# A helical minibinder against a DUF1076 domain-containing protein

A phenylalanine projects from a helix of the target, a DUF1076 domain-containing protein from Escherichia, into a cluster of nonpolar side chains on a 71-residue minibinder. This binder was mutated in steps, each made on the best design so far, called the template. All structures and binding effects described here were computed, and none was measured in an experiment.

Target sequence: MPIMTFSIPNMSQLSPENIQVLQDAARQSGEINMSVGSRQYSITHVQSLDGFTVEPVRGGFLDRLFRREHRMAERAISLERRLNNGNDFYSLFNNYFRRVIEDYMEGKANNATLQNKINSCAFNLDSVRFSYPESSLICPITLCKPEYGIFMKNSQESKICSLYDQASLLHLVKNNASHPLSRELITESMIMEKDKCHFDHKRDAFVVSDS

Starting binder: MTENEELQELLERLDELQKELNKAKTKKEKMALHVKYFKRHKDSPVFRKILKIAEKNKEAAKLIKELIKEI

In silico complex, binder last:
Amino acid sequence: MPIMTFSIPNMSQLSPENIQVLQDAARQSGEINMSVGSRQYSITHVQSLDGFTVEPVRGGFLDRLFRREHRMAERAISLERRLNNGNDFYSLFNNYFRRVIEDYMEGKANNATLQNKINSCAFNLDSVRFSYPESSLICPITLCKPEYGIFMKNSQESKICSLYDQASLLHLVKNNASHPLSRELITESMIMEKDKCHFDHKRDAFVVSDS
Amino acid sequence: MTENEELQELLERLDELQKELNKAKTKKEKMALHVKYFKRHKDSPVFRKILKIAEKNKEAAKLIKELIKEI
């Protein structure tokens, strides 16, 4: 497909409607060309940021005659800001980078809190008595009966719990792994104190006690 | 210095970068501001972790690659 080309006589005719048309065209084709008078620009859509970059292609007659390269760059930046609702590409990058840092920090805080709850809720299996079949004491991660265990809900909405090996669950959480059964994010509300779970003979499973 | 303290430093310096970026007039000036930020944090292990995560975005990766060449 040929690159779409747009033209206006001067920047004062770049209306909000024209900006929307340019944005939509660049989103559709990835790249468009635009003339403002005798000046030519290339507009590229950056899909992952939903942003636009503008490069000068050809300056006006006086710009070329007097080699006004900085003015050509300034005009391209001005158009770029108009296309990005007042933000340039570097600002879009900085917003993305800030989001990455903030998401990393939130994950670390959740991770630390989650590890603390796992450690506080874990128990030695030999120190407790459950009314249960032995086959119900198998950790889904290790496929073995744990020495130190912890109950975790099978999903956020489930009242059914499974018994996990404490060290193995800590390892998952430290590595930001998803829930082994539901593939959800592991949350504090999934980690149950041993006194909050009982074996339900009808379901043949551990369940969260209502209280 | 803890990892959380390093992350807060990254955010504070990023805010300063954005303020200076708002004053910059040319792409050369804007690039130089980002090079300065990268040089400041180049030896931070957490900064390297953040870069690896940020590089998952293809367009961000292009700029990060350019900036790494300058430090």

That phenylalanine, Phe97, shared an aromatic stretch of the target with Tyr90, Phe93, Tyr96 and Tyr104. At one end, the binder's second helix approached a charged patch that included target Glu55, Glu80, Arg81 and Asp88.

## Step 1: K30L

With K30L, the binder was predicted to bind more tightly. Lys30, in helix 2, had formed a salt bridge with target Asp88 but lay near the like charge of Arg81. Leucine still packed against target Asp88 and Tyr90, while Arg81 gained hydrogen bonds to the backbone of binder Leu21 and Ala24. Relief of repulsion probably outweighed the lost ion pair. This design became the template.

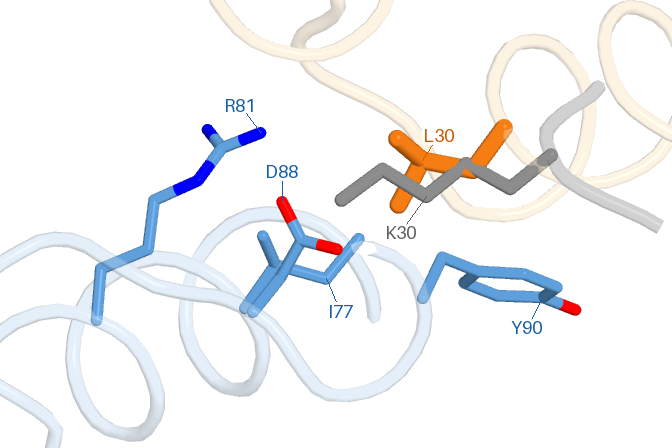
K30L beside target Arg81, Asp88 and Tyr90, with the old side chain gray, the new one orange and target residues blue. Here and below, any dashes link polar atoms that lie close in one sampled model; only those that persist from model to model count as bonds in the text.

## Step 2: L14K/E59D

The pair L14K/E59D also tightened predicted binding. In helix 1, Lys14 kept leucine's contact with target Phe97, lost Arg98 and hydrogen-bonded to Asn94. In helix 4, Glu59 had rested on target Val46; the shorter aspartate added contact with Leu49 and hydrogen bonds to Ser48. Either set of polar contacts could have helped, and both mutations were carried forward.

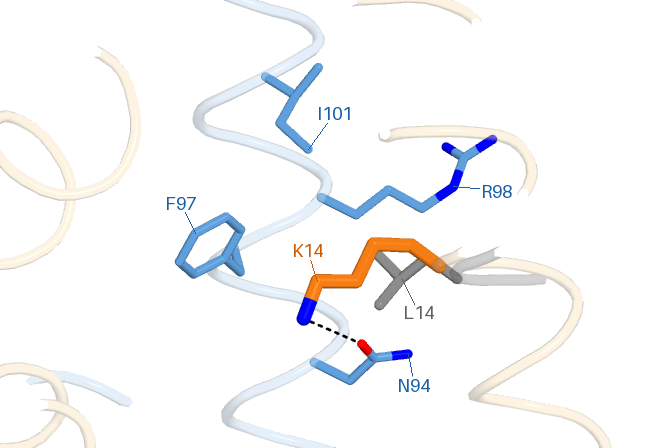
L14K with target Asn94, Phe97, Arg98 and Ile101.

## Step 3: K25F

The K25F variant was predicted to bind far more weakly and was discarded. Lys25, in the loop after helix 1, had only grazed target Glu74 and Ile77. The variant could not be placed reliably on the target, and those faint contacts did not explain so large a loss.

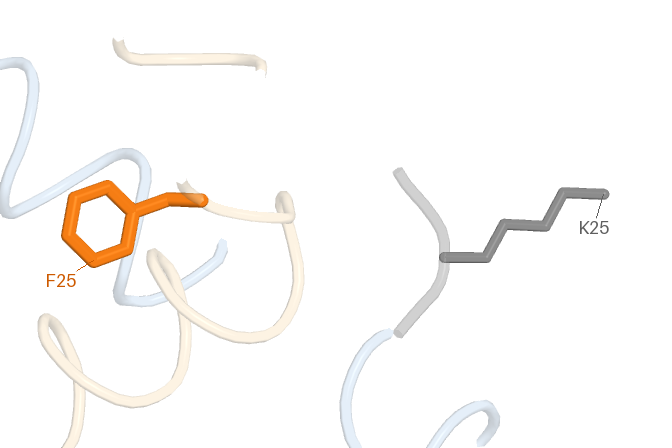
K25F laid onto the template's pose, with no target residue near enough to draw.

## Step 4: K25V/D59W

Predicted binding weakened with K25V/D59W, and the template stood. Val25 settled against target Glu74, and Trp59 spread across target Val46, Leu49, Phe89, Leu92 and Phe93. However, aspartate's hydrogen bonds to target Ser48 vanished, as did one from binder Asn57. The added nonpolar contact may not have repaid that loss, although the valine could also have been responsible.

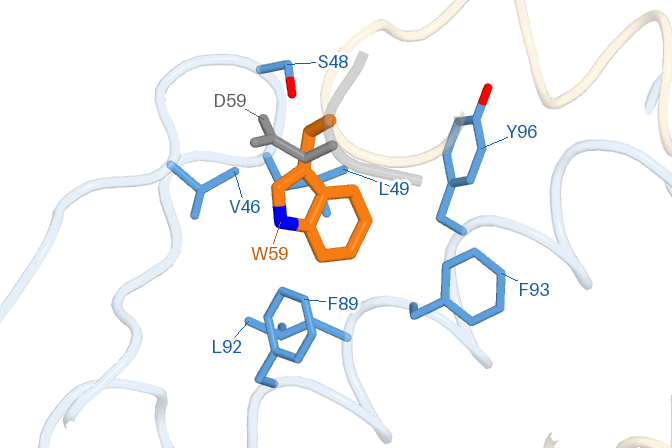
D59W among target Val46, Ser48, Leu49, Phe89 and Phe93.

## Step 5: F47Y/I53E

F47Y/I53E left predicted binding about the same and was not kept. In helix 3, Tyr47 lost phenylalanine's contact with target Phe97, and Glu53 only brushed Tyr96 and Val100 where isoleucine had lain against Val100 and Tyr104. Gains elsewhere, including a salt bridge from binder Lys27 to target Glu80, may have compensated.

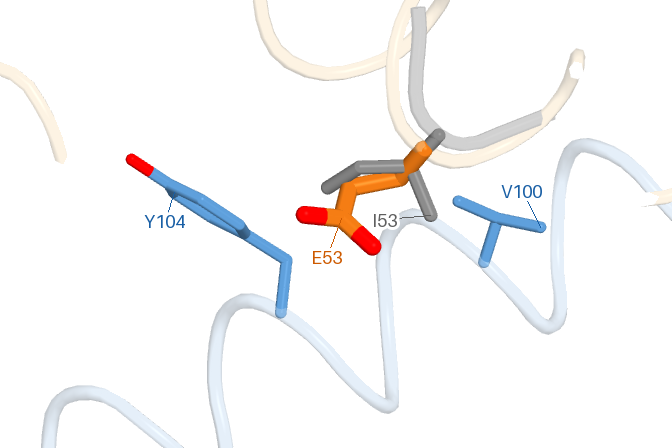
I53E beside target Val100 and Tyr104.

## Step 6: N4W/A54D

The binder carrying N4W/A54D was predicted to bind far more weakly, had no dependable pose and was set aside. Asn4, in helix 1, had hydrogen-bonded to target Lys108, while Ala54, in helix 3, had sat against target Phe97 with its backbone bonded to Tyr96. Burying a carboxylate among those rings would probably be costly, but neither mutation was tested alone.

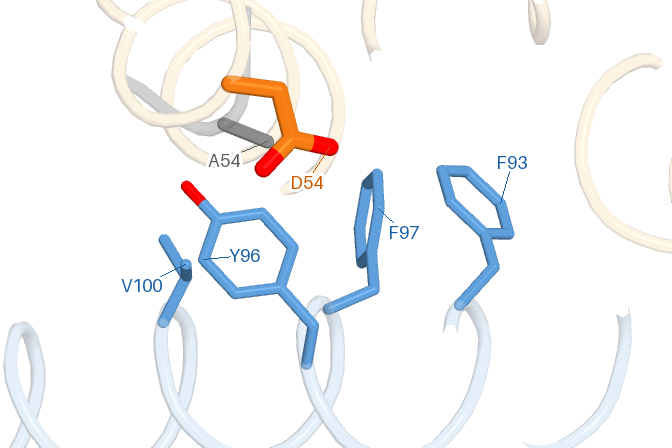
A54D laid onto the template's pose near target Phe93, Tyr96, Phe97 and Val100.

## Step 7: A24W/L30I

A24W/L30I likewise gave much weaker predicted binding and was dropped. The backbone of loop residue Ala24 had bonded to target Arg81, and Leu30 had leaned on target Asp88 and Tyr90. A bulky indole or a β-branched side chain might have disturbed this corner, though no trustworthy pose emerged to show how.

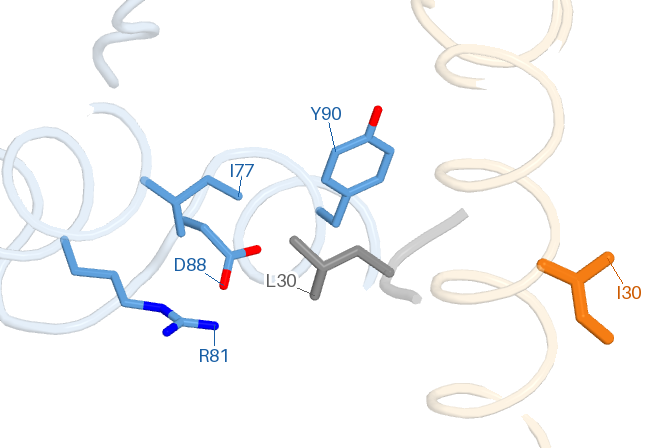
L30I laid onto the template's pose near target Ile77, Arg81, Asp88 and Tyr90.

## Step 8: Q18L/F47L

Predicted binding fell sharply with Q18L/F47L, which had no reliable placement and was rejected. Leucine could not reproduce the hydrogen bonds from Gln18, in helix 1, to target Ser91 and Asn94. Binder Phe47 had touched target Phe97, but losing that contact was tolerated in step 5, making Q18L the likelier, though unproven, cause.

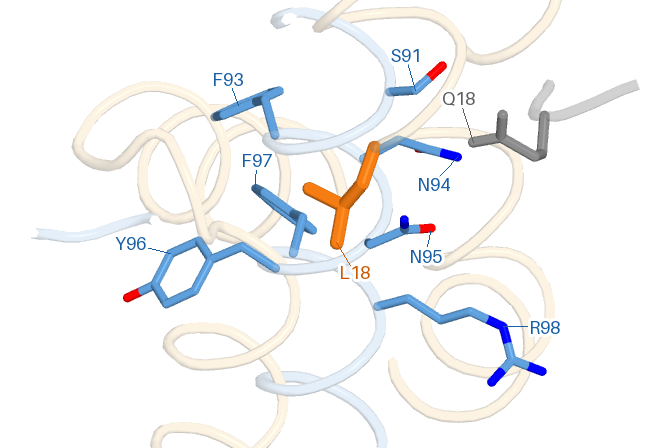
Q18L laid onto the template's pose near target Ser91, Asn94 and Phe97.

## Step 9: K27R/A60M

The K27R/A60M design was predicted to bind more tightly and became the template. Lys27, in helix 2, had paired with target Glu55 and touched Tyr90. Arginine, whose broad guanidinium can serve several partners, kept both and added a salt bridge to Glu80, a hydrogen bond to the Val54 backbone and contact with Ile77. In helix 4, Met60 retained alanine's contacts with target Phe93 and Tyr96 and also reached Leu49. Either mutation could have contributed.

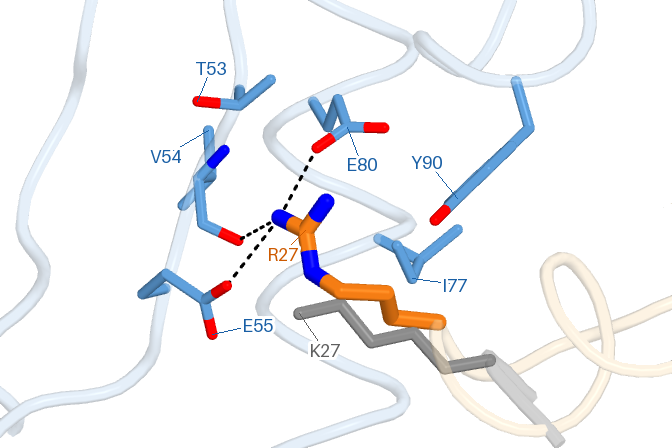
K27R with target Val54, Glu55, Ile77, Glu80 and Tyr90.

## Step 10: L10M/M31I

L10M/M31I made no clear difference to predicted binding and was not adopted. Binder position 10 still only skimmed target Ile101, and position 31 still rested on target Tyr90, as might be expected of conservative nonpolar exchanges.

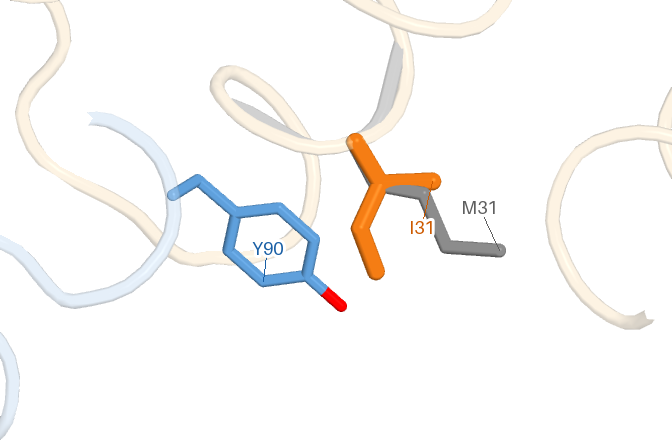
M31I beside target Tyr90.

## Step 11: L11K

With L11K, the binder was predicted to bind about as tightly as the template, which was retained. Leu11, in helix 1, had contacted target Arg98, Ile101, Glu102 and Met105. Lysine kept only Arg98 and brought a like charge near it. These contacts did not explain the tolerance.

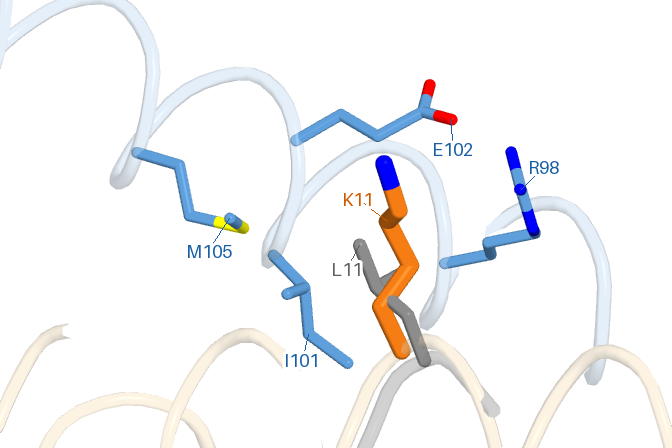
L11K with target Arg98, Ile101, Glu102 and Met105.

## Step 12: A24W/L30V

Far weaker binding was predicted for A24W/L30V, and neither mutation was kept. Trp24 lay against target Ile77 and Arg81 but lost the backbone hydrogen bond to Arg81. The shorter Val30 held target Tyr90 while giving up Ile77 and Asp88. Tryptophan was shared with step 7, but so was β-branching at position 30, leaving the cause unresolved.

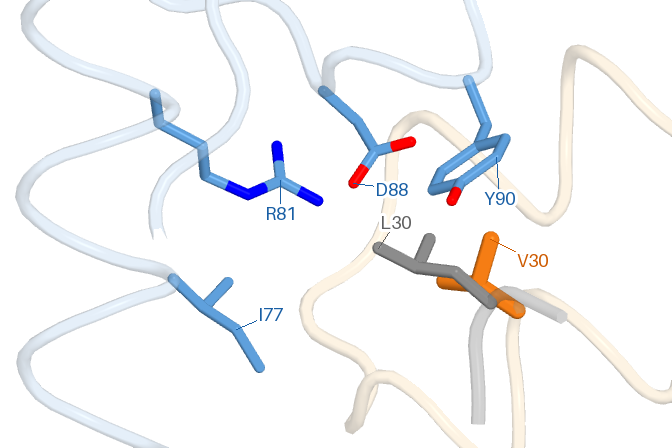
L30V with target Ile77, Arg81, Asp88 and Tyr90.

## Step 13: K14L

The reversion K14L left predicted binding essentially unchanged, so lysine stayed. Leucine exchanged the hydrogen bonds to target Asn94 for packing against Asn94 and Arg98, and still touched Phe97. This equivalence suggested that the gain in step 2 owed more to E59D.

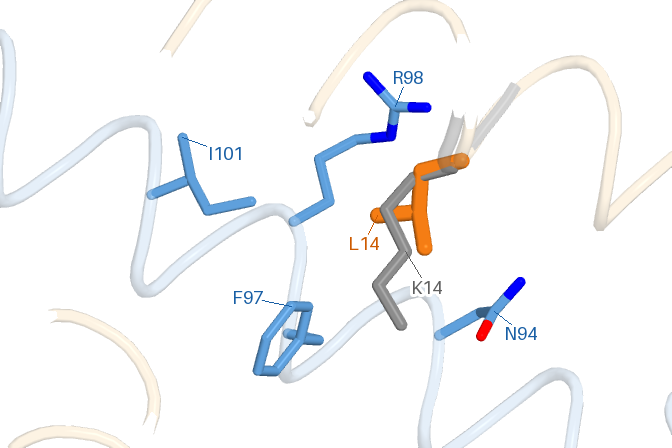
K14L with target Asn94, Phe97 and Arg98.

## Step 14: R27K

The R27K revertant was predicted to bind more weakly, and arginine remained. Lysine preserved the salt bridges to target Glu55 and Glu80 and the bond to Val54, but lost Tyr90. Binder Thr26 and Leu30 also parted from target Ala73 and Ile77, respectively. This single mutation isolated a benefit of arginine, apparently one of shape and packing, since the charge was the same.

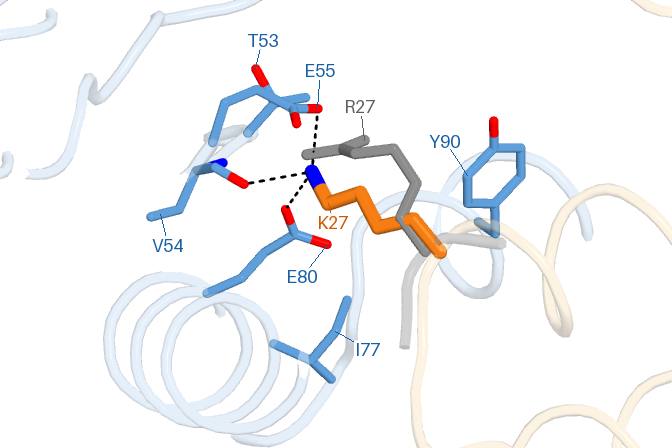
R27K with target Val54, Glu55, Ile77, Glu80 and Tyr90.

## Step 15: L11F/R27T

L11F/R27T weakened predicted binding and was passed over. Phe11 kept leucine's contacts except target Met105, whereas the short, neutral Thr27 touched only target Tyr90 and formed no salt bridge. Since position 11 had tolerated lysine, the loss probably arose at position 27.

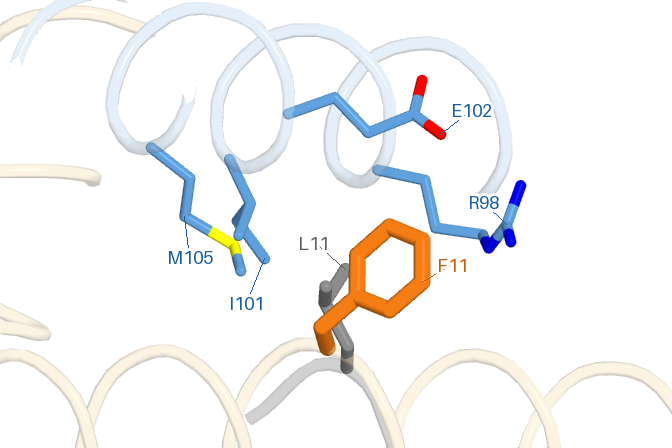
L11F with target Arg98, Ile101, Glu102 and Met105.

## Step 16: K14L/L21I

Predicted binding held about level with K14L/L21I, and the template was unchanged. Leu14 again traded hydrogen bonds for packing. Late in helix 1, Ile21 lost leucine's contact with target Asn94 but kept the bond to Arg81, which was made through the binder's backbone.

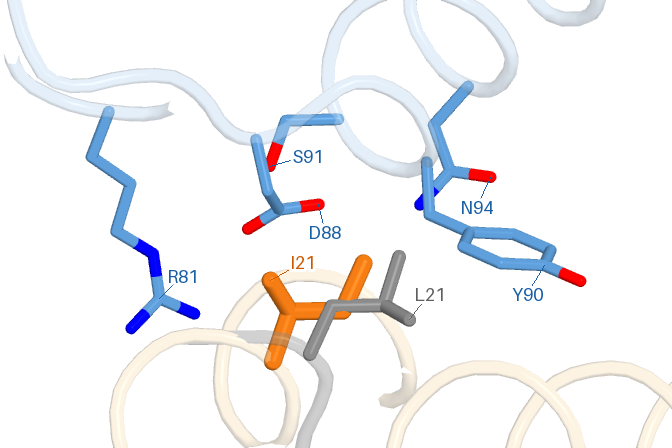
L21I with target Arg81, Tyr90 and Asn94.

## Step 17: K25L/R27E

The K25L/R27E variant was predicted to bind far more weakly, lacked a credible pose and was discarded. Glutamate at position 27 would have faced target Glu55 and Glu80, probably turning attraction into repulsion. Replacing Lys25, which had rested on target Glu74, may also have mattered, given step 3.

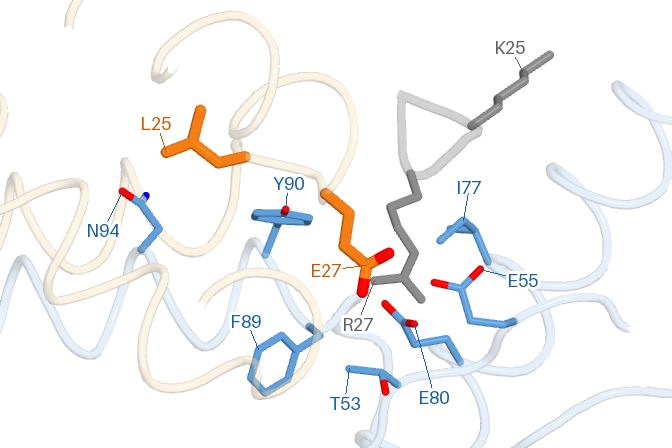
K25L/R27E laid onto the template's pose near target Glu55, Ile77, Glu80 and Tyr90.

## Step 18: Q8R

Q8R had no appreciable effect on predicted binding and was not retained. Glutamine and arginine at this helix 1 position both made only glancing contact with target Met105.

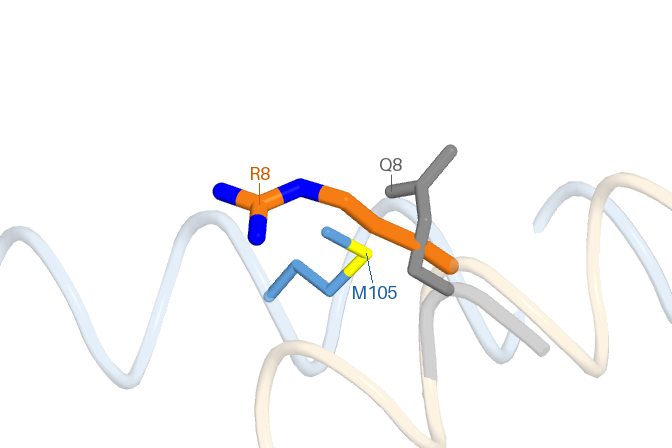
Q8R beside target Met105.

## The resulting design

The best design was the template from step 9, carrying L14K/K27R/K30L/E59D/A60M. It was predicted to bind far more tightly than the starting binder, with a confidently modelled interface.

Final binder: MTENEELQELLERKDELQKELNKAKTRKELMALHVKYFKRHKDSPVFRKILKIAEKNKDMAKLIKELIKEI

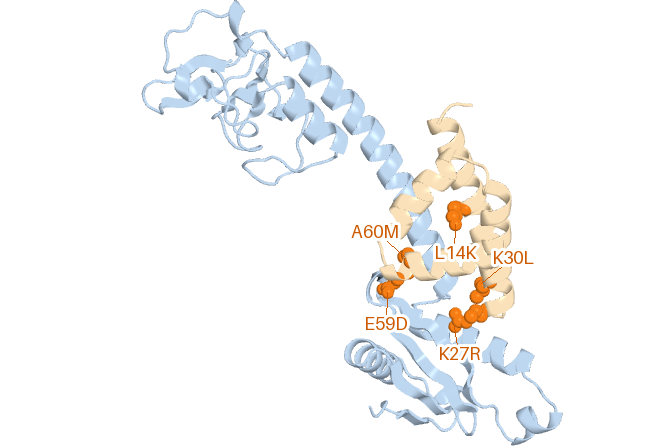
The final complex, with the target pale blue, the binder pale orange and side chains that differ from the start as orange spheres.

## What the target wants

The predictions favored a binder that covered target Tyr90, Phe93 and Phe97 with nonpolar side chains, here including Ile50, Leu51, Ala54, Met60 and Leu63. The clearest preferences lay beside this core: arginine at binder position 27, facing target Glu55 and Glu80, and uncharged leucine at position 30, near target Arg81. Paired mutations gave less direct support to binder Asp59 bonding to target Ser48, binder Gln18 bonding to target Ser91 and Asn94, and small residues at positions 24 and 54. Binder positions 8, 10, 11, 14, 21 and 31 each accepted a substitution with little predicted effect.

The predictions disfavored phenylalanine at binder position 25 and every variant that replaced Arg27. They also argued, through paired mutations only, against Trp24 with a β-branched residue at 30, leucine at 18, aspartate at 54 and tryptophan at 59.